Scientist: How does a binder cover a greasy patch flanked by acidic side chains? That is the problem at this mostly helical site on a bacterial toxin, and the binder is a nanobody.

The target is: MARVTRRPEAEADILEIWLYIADDSVVEADRWIDRLDERLALWATQPKMGRARDELSPGIRSLPFGRYVVFFEPLPDGIDVVRVLHGSQDIDEQFQ

The starting nanobody is: QLQLVESGGGLVQAGGSMRLSCAASGTSTYRAMGWHRQAPGKQRELVARIVNGKTTFDDSVKGRFTISRDNTKNTVYLQMNSLKVEDTAVYYCAAVESEGSENGFRFRPYWGQGTQVTVSS

Backbone model:
Amino acid sequence: MARVTRRPEAEADILEIWLYIADDSVVEADRWIDRLDERLALWATQPKMGRARDELSPGIRSLPFGRYVVFFEPLPDGIDVVRVLHGSQDIDEQFQ
Amino acid sequence: QLQLVESGGGLVQAGGSMRLSCAASGTSTYRAMGWHRQAPGKQRELVARIVNGKTTFDDSVKGRFTISRDNTKNTVYLQMNSLKVEDTAVYYCAAVESEGSENGFRFRPYWGQGTQVTVSS
């Protein structure tokens, strides 16, 4: 099974999104996590998918997930999630 | 077993101040701590929270309430100033613990029993 790991910054990003949704519904927040986990597991089997984002950091790729963009680094056996940001955020500033 | 114990509620006159405390039992530092409130006949709503040092406030309390956290005591505080009758509610402490693995990542919320705050005119 392909591996998915998450950097501390990505974990914080995911928590903020979960809390935002959970303020209205914990059930919907947990469903969002489930869908994210399913998508990450799929991407981990194809770690060279997505858009290359070497201008942000060498080896980084991105894929959309709803209104968010997931940034990850390919691993030999999966992916390492670097950030999960809202699509309207200033991405260059967030990677500093 | 995580338990959240609120204290500091009671009766206060409008324009007054009150400080709530919530101590979390257990062994770990929680990713988030905060306060929600439920007025009679209404849904429970966020008041304030701290996530990794960053604070968030409901618009109705901005500038009047402050929130702080003592990580050495696993305790969160809500300082309520310039209280209004509309602030009358049961105030609930909340904490969030994370649980993760290489193939999954989950959050576990915890709630206190609630403490009544009554603001009289």
């Amino acid at each position: 099974m392909a591996r998915v790991t998450r950097r501390p910054e990505a974990e914080a990003d995911i928590l903020e999104i979960w809390l935002y949704i959970a303020d209205d519904s914990v059930v919907e927040a947990d469903r969002w996590i489930d869908r994210l986990d399913e998508r990450l597991a799929l991407w981990a089997t194809q770690p060279k998918m997505g858009r290359a984002r070497d201008e942000l950091s060498p080896g980084i790729r991105s894929l959309p997930f709803g209104r968010y963009v997931v940034f990850f680094e390919p691993l030999p056996d999966g992916i390492d999630v670097v950030r999960v940001l809202h699509g309207s955020q200033d991405i260059d500033e967030q990677f500093q | 077993q995580l338990q959240l114990v609120e204290s500091g509620g009671g009766l206060v006159q409008a324009g007054g101040s009150m400080r709530l405390s919530c101590a979390a039992s257990g062994t770990s530092t929680y990713r988030a701590m905060g306060w929600h409130r439920q007025a009679p006949g209404k849904q429970r709503e966020l008041v304030a929270r701290i996530v990794n040092g960053k604070t968030t406030f409901d618009d109705s309390v901005k500038g009047r309430f402050t929130i702080s956290r003592d990580n050495t005591k696993n305790t969160v505080y809500l300082q309520m100033n310039s209280l209004k009758v509309e602030d009358t509610a049961v105030y609930y402490c909340a904490a969030v613990e994370s649980e993760g693995s290489e193939n999954g990542f989950r959050f576990r919320p915890y709630w206190g029993q609630g403490t009544q705050v009554t603001v009289s005119s």

Colleague: Every structure and effect here is a prediction, with no binding measurement behind it. Numbering is sequential along each chain, not by an antibody scheme. Each round is compared with the parent sequence, the best design so far.

Scientist: Take Arg106 to Ser, in CDR3. The arginine lies against target Ile33 and forms salt bridges with Asp34 and Asp37.

Colleague: It ranks worse. Serine makes no lasting contact, probably being too short, and a new bridge from binder Lys54 to target Glu16 does not compensate.

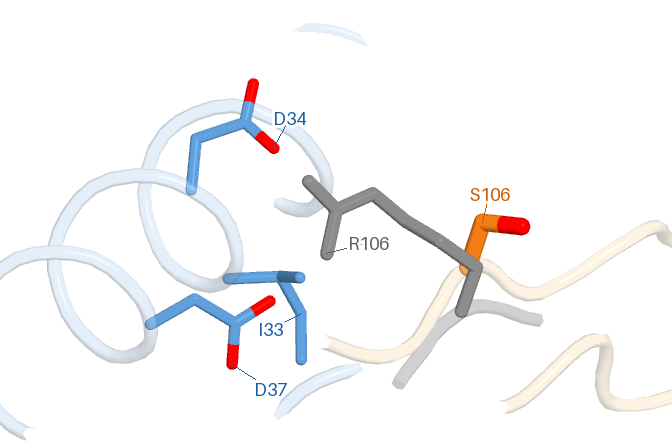
Arg106 to Ser, with the old side chain gray, the new one orange, and target Ile33, Asp34 and Asp37 blue. These views use one predicted model apiece and draw its polar contacts as dashes; the text follows the consensus of the predictions, so the two can differ.

Scientist: And Arg49 to Pro? This CDR2 arginine rests on target Leu19 and pairs with Asp23.

Colleague: That is a far poorer predicted binder. Proline only grazes Leu19, and although binder Leu46 gains a backbone hydrogen bond to Asp23, binder Arg106 loses target Ile33 and Asp37. The missing charge and a constrained backbone may both matter.

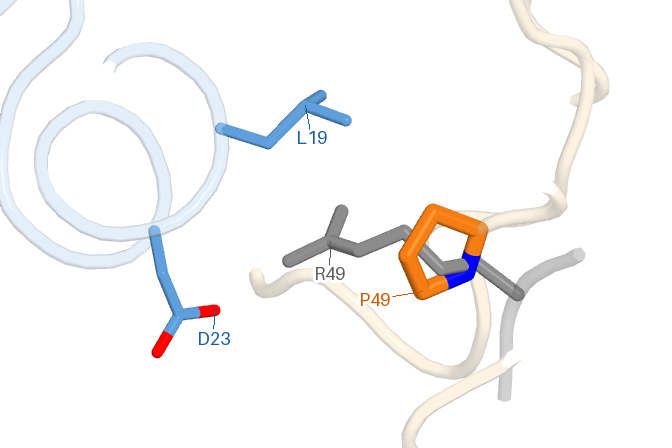
Arg49 to Pro beside target Leu19 and Asp23.

Scientist: Phe107 in CDR3 sits among target Ile14, Leu15, Trp18 and Ile33. What about Phe107 to Glu?

Colleague: It ranks far worse, and no reliable binding pose emerges. Burying a carboxylate among those nonpolar side chains is presumably costly.

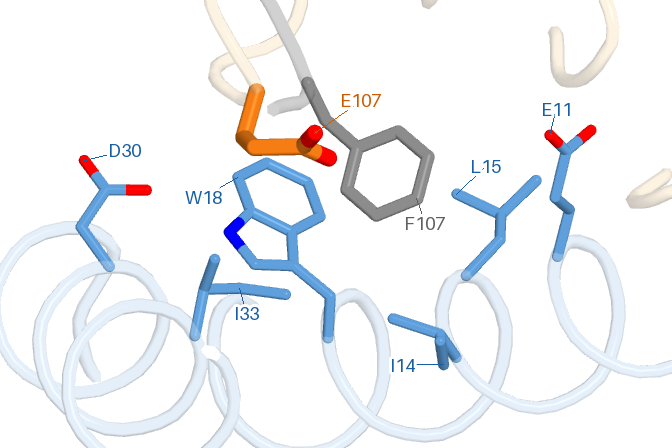
Phe107 to Glu, laid onto the parent's pose, with target Ile14, Leu15, Trp18 and Ile33.

Scientist: What of Arg31 to Ala, in CDR1? The arginine bridges to target Glu11 and leans on Leu15.

Colleague: The ranking is about level. Alanine merely brushes Leu15, which suggests this salt bridge adds little by itself. The parent sequence stays.

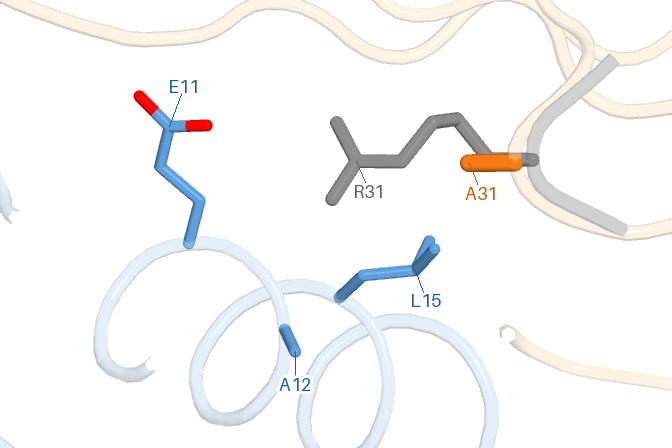
Arg31 to Ala near target Glu11, Ala12 and Leu15.

Scientist: Now Val51 to Ile, Val96 to Met and Gly104 to Tyr. In CDR2, Val51 meets target Leu15 and Glu16; in CDR3, Val96 meets target Trp18, and Gly104 skims target Arg6 and Asp37.

Colleague: The predicted effect is negative. Ile51 adds target Leu19, Met96 adds target Leu15, and Tyr104 just grazes Asp37. Binder Glu102 and Asn103 also reach target Arg3 and Val4. These contacts do not explain the decline, and no single substitution can be blamed.

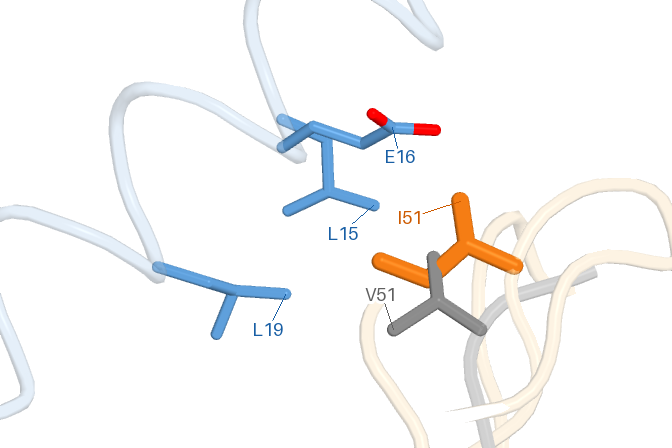
Val51 to Ile with target Leu15, Glu16 and Leu19.

Scientist: How about Arg31 to Tyr, Asn52 to Leu and Phe107 to Arg? The originals respectively contact target Glu11 and Leu15, brush Ala12, and cover the nonpolar patch.

Colleague: Far inferior by the score, with no dependable pose. A charge at position 107 is again a plausible cause, though it is not isolated here.

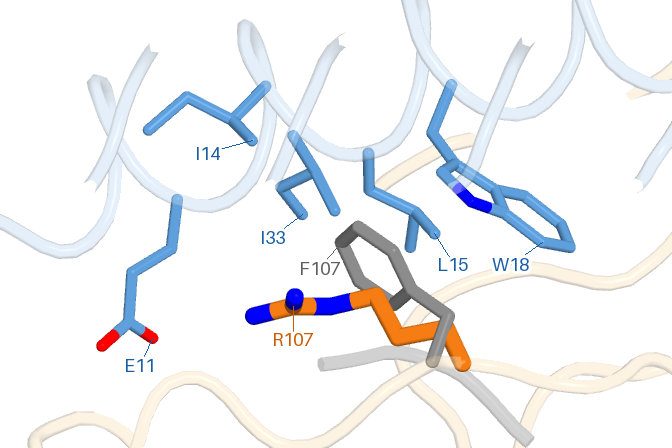
Phe107 to Arg with target Ile14, Leu15, Trp18 and Ile33.

Scientist: Consider Arg31 to Gly, Arg49 to Ile and Val96 to Ile. The arginines pair with target Glu11 and Asp23, and the valine touches Trp18.

Colleague: The modelled interaction gets weaker. Both bridges disappear, Ile49 keeps target Leu19, and Ile96 trades Trp18 for target Leu15 and Leu19. Losing the Asp23 bridge may contribute, but the effects are entangled.

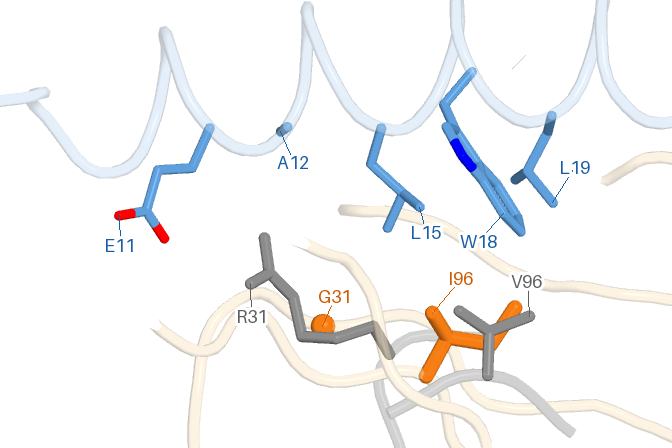
Val96 to Ile and Arg31 to Gly with target Glu11, Leu15, Trp18 and Leu19.

Scientist: What does Phe107 to Leu do, where the ring covers target Ile14, Leu15, Trp18 and Ile33?

Colleague: It ranks worse. Leucine keeps all but Ile14, while binder Arg106 loses target Ile33 and Asp34. The larger ring seems to fill the patch and help position its neighbour.

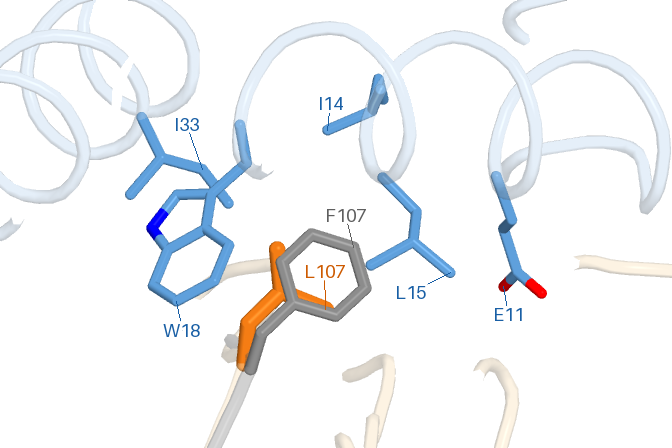
Phe107 to Leu among target Ile14, Leu15, Trp18 and Ile33.

Scientist: And Arg31 to Tyr alone, where arginine engages target Glu11 and Leu15?

Colleague: A poorer predicted binder. Tyrosine retains Leu15 without the bridge, and binder Lys54 pairs with target Glu16. Since alanine is tolerated, the ring's bulk is a likelier cause than the lost charge.

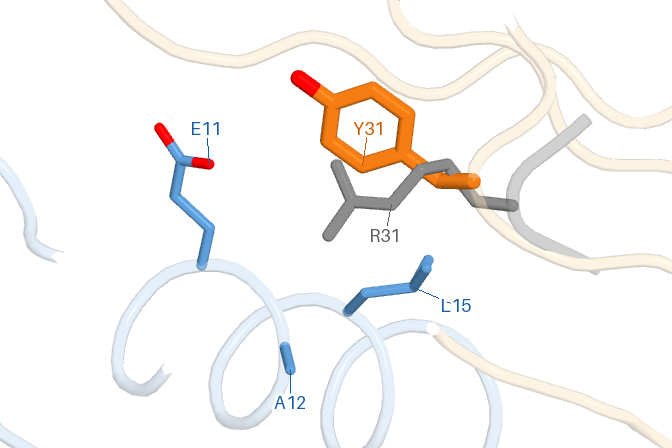
Arg31 to Tyr near target Glu11, Ala12 and Leu15.

Scientist: What about Arg106 to Gln, at the contact with target Ile33, Asp34 and Asp37?

Colleague: The predicted effect is negative. Glutamine finds no stable partner, so a long polar side chain apparently cannot stand in for a cation.

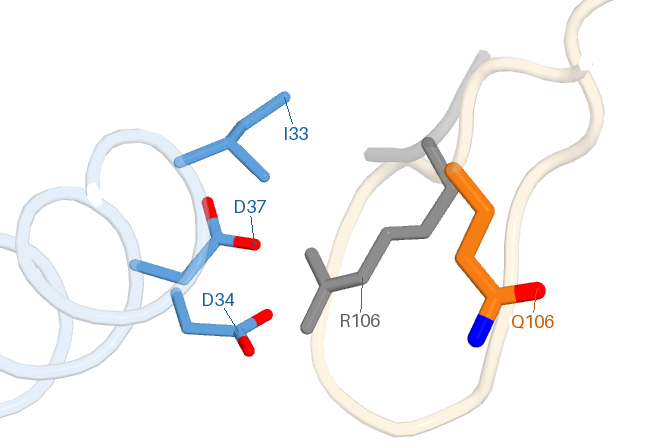
Arg106 to Gln with target Ile33, Asp34 and Asp37.

Scientist: Arg49 to Glu reverses the charge of the residue touching target Leu19 and Asp23. What follows?

Colleague: The modelled interaction gets much weaker. Glutamate scarcely reaches Leu19 and is probably repelled by Asp23. A new bridge from binder Glu102 to target Arg3 does not rescue it.

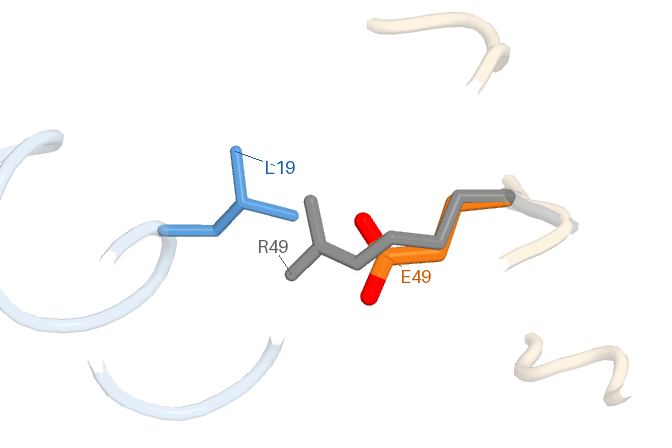
Arg49 to Glu near target Leu19, with the old binder laid onto the new pose.

Scientist: And Arg106 to Val, again replacing the partner of target Ile33, Asp34 and Asp37?

Colleague: Inferior by the score. Valine holds none of them, presumably lacking both reach and charge. The parent sequence is still the starting one.

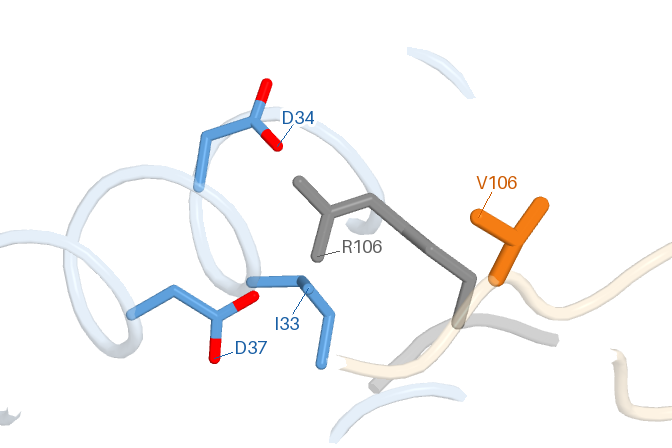
Arg106 to Val with target Ile33, Asp34 and Asp37.

Scientist: Phe105 in CDR3 lies against target Arg6, Glu11 and Ile14. How does Phe105 to Leu fare?

Colleague: It ranks better and becomes the parent sequence. Leucine touches the same residues, so the contacts give no explanation; it may simply fit the space more comfortably.

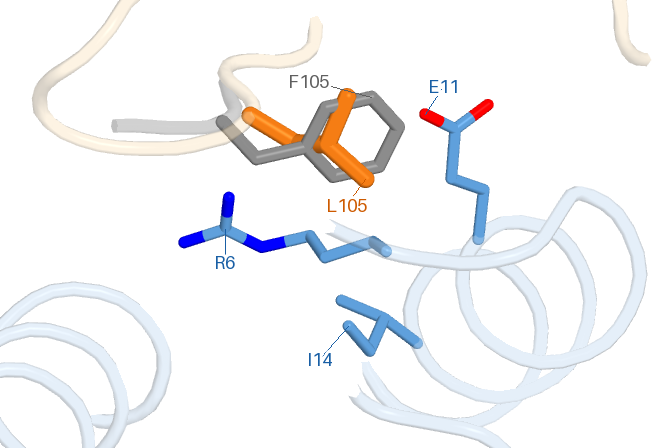
Phe105 to Leu with target Arg6, Glu11 and Ile14.

Scientist: Next come Arg31 to Lys, Arg49 to Ser and Leu105 to Tyr. The arginines bridge to target Glu11 and Asp23, and the leucine meets Arg6, Glu11 and Ile14.

Colleague: This is a far poorer predicted binder, and its placement is uncertain. Losing Arg49 and restoring a ring at 105 are both suspects.

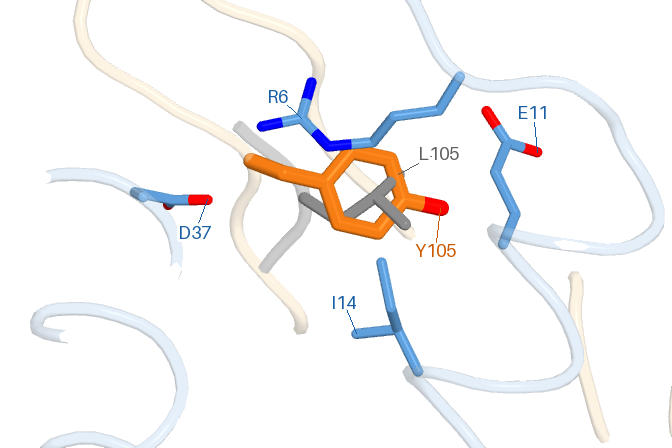
Leu105 to Tyr with target Arg6, Glu11, Ile14 and Asp37.

Scientist: What about Asn52 to Pro and Lys54 to Arg in CDR2, with Gly104 to Thr? The first two lightly touch target Ala12 and Glu16, respectively, and the glycine skims Arg6 and Asp37.

Colleague: Superior by the score, so all three join the parent sequence. Arg54 bridges to target Asp13 and Glu16, rests on Ala12 and hydrogen-bonds to the Glu9 backbone, though it nears the like charge of target Arg83. Pro52 still only grazes Ala12. Thr104 settles against Asp37, which binder Arg106 releases, and binder Asn103 bonds to the backbone of target Ala2 and Val4. Arg54's network looks useful, but the credit belongs to the set.

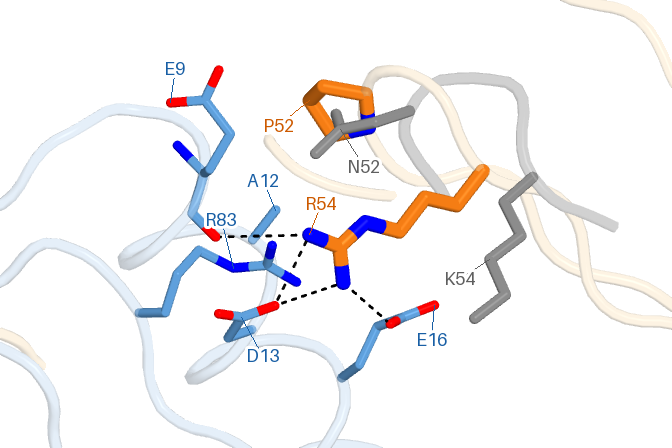
Lys54 to Arg and Asn52 to Pro with target Glu9, Ala12, Asp13, Glu16 and Arg83.

Scientist: Then Arg31 to Gly, Thr55 to Ile and Arg106 to Ser? Arg31 pairs with target Glu11, Thr55 in CDR2 has no stable partner, and Arg106 now bridges to target Asp30 and Asp34.

Colleague: It ranks worse. Those bridges vanish and Ile55 stays unengaged, although binder Glu102 gains target Arg3 and Arg6. Losing Arg106 probably contributes, given the earlier rounds.

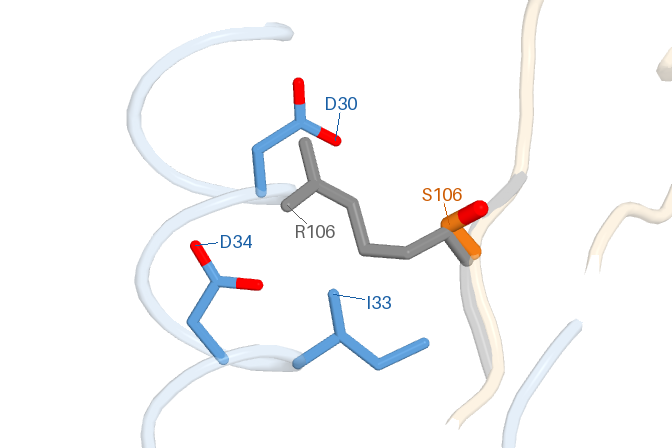
Arg106 to Ser with target Asp30, Ile33 and Asp34.

Scientist: Gly100 in CDR3 has no lasting target contact. What does Gly100 to Ser do?

Colleague: The modelled interaction gets weaker. Serine hydrogen-bonds to target Glu11, but binder Arg54 loses target Glu9 and Ala12, and binder Asn103 loses target Arg3. Glycine may permit a loop shape that serine disturbs.

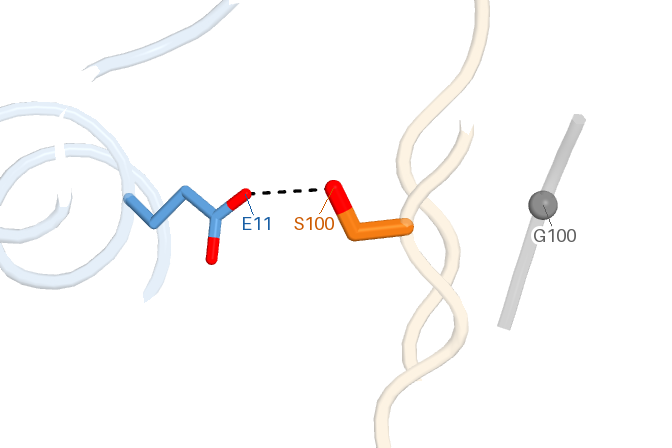
Gly100 to Ser near target Glu11, with the old binder laid onto the new pose.

Scientist: And Asn103 to Tyr, Thr104 to Tyr and Leu105 to Ile? Asn103 engages target Ala2, Arg3, Val4 and Arg6, and Thr104 meets target Asp37. Leu105 now touches target Arg6, Ile14 and Ile33, with a backbone hydrogen bond to Asp37.

Colleague: The predicted effect is negative. Tyr103 touches only target Met1, Tyr104 keeps Asp37, and Ile105 gives up Arg6 and Ile14. Lost hydrogen bonds and looser packing could each be responsible.

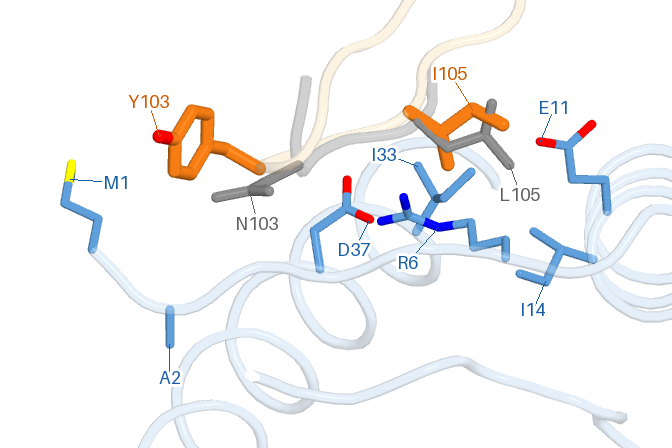
Leu105 to Ile and Asn103 to Tyr with target Met1, Ala2, Arg6, Ile14, Ile33 and Asp37.

Scientist: What about Ser101 to Thr, a CDR3 position with no persistent target contact?

Colleague: The ranking is essentially unchanged, probably because threonine stays unengaged too. The parent sequence keeps serine.

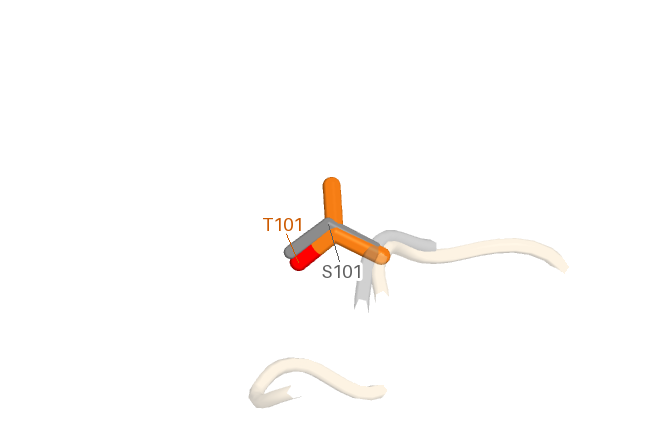
Ser101 to Thr, with no target residue near enough to draw.

Scientist: Which design comes out best overall?

Colleague: The one carrying Asn52 to Pro, Lys54 to Arg, Gly104 to Thr and Phe105 to Leu. It ranks far better than the start, with a confidently predicted interface.

Its sequence is: QLQLVESGGGLVQAGGSMRLSCAASGTSTYRAMGWHRQAPGKQRELVARIVPGRTTFDDSVKGRFTISRDNTKNTVYLQMNSLKVEDTAVYYCAAVESEGSENTLRFRPYWGQGTQVTVSS

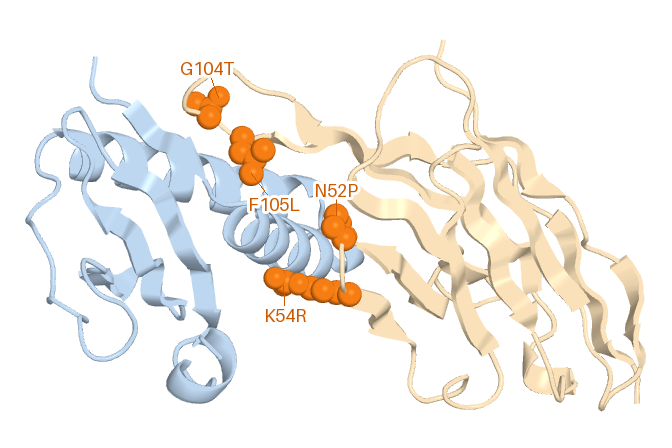
The final complex, with the target pale blue, the binder pale orange, and side chains that differ from the start as orange spheres.

Scientist: So what does this target want from a binder?

Colleague: The predictions favor a nonpolar centre bordered by arginines. Binder Phe107 covers target Ile14, Leu15, Trp18 and Ile33, alongside binder Val51, Val96 and Pro109, and leucine is preferred to phenylalanine at 105. Around them, Arg49 pairs with target Asp23, and Arg106 with target Asp30 and Asp34. Arg54 reaches target Asp13 and Glu16, and Asn103 bonds to the target's N-terminal backbone, though neither contribution is isolated.

They disfavor a charged or smaller residue at binder position 107, replacing Arg49 or Arg106, serine at 100, and tyrosine at 31, where alanine is tolerated. Extra contacts alone do not ensure a better predicted binder.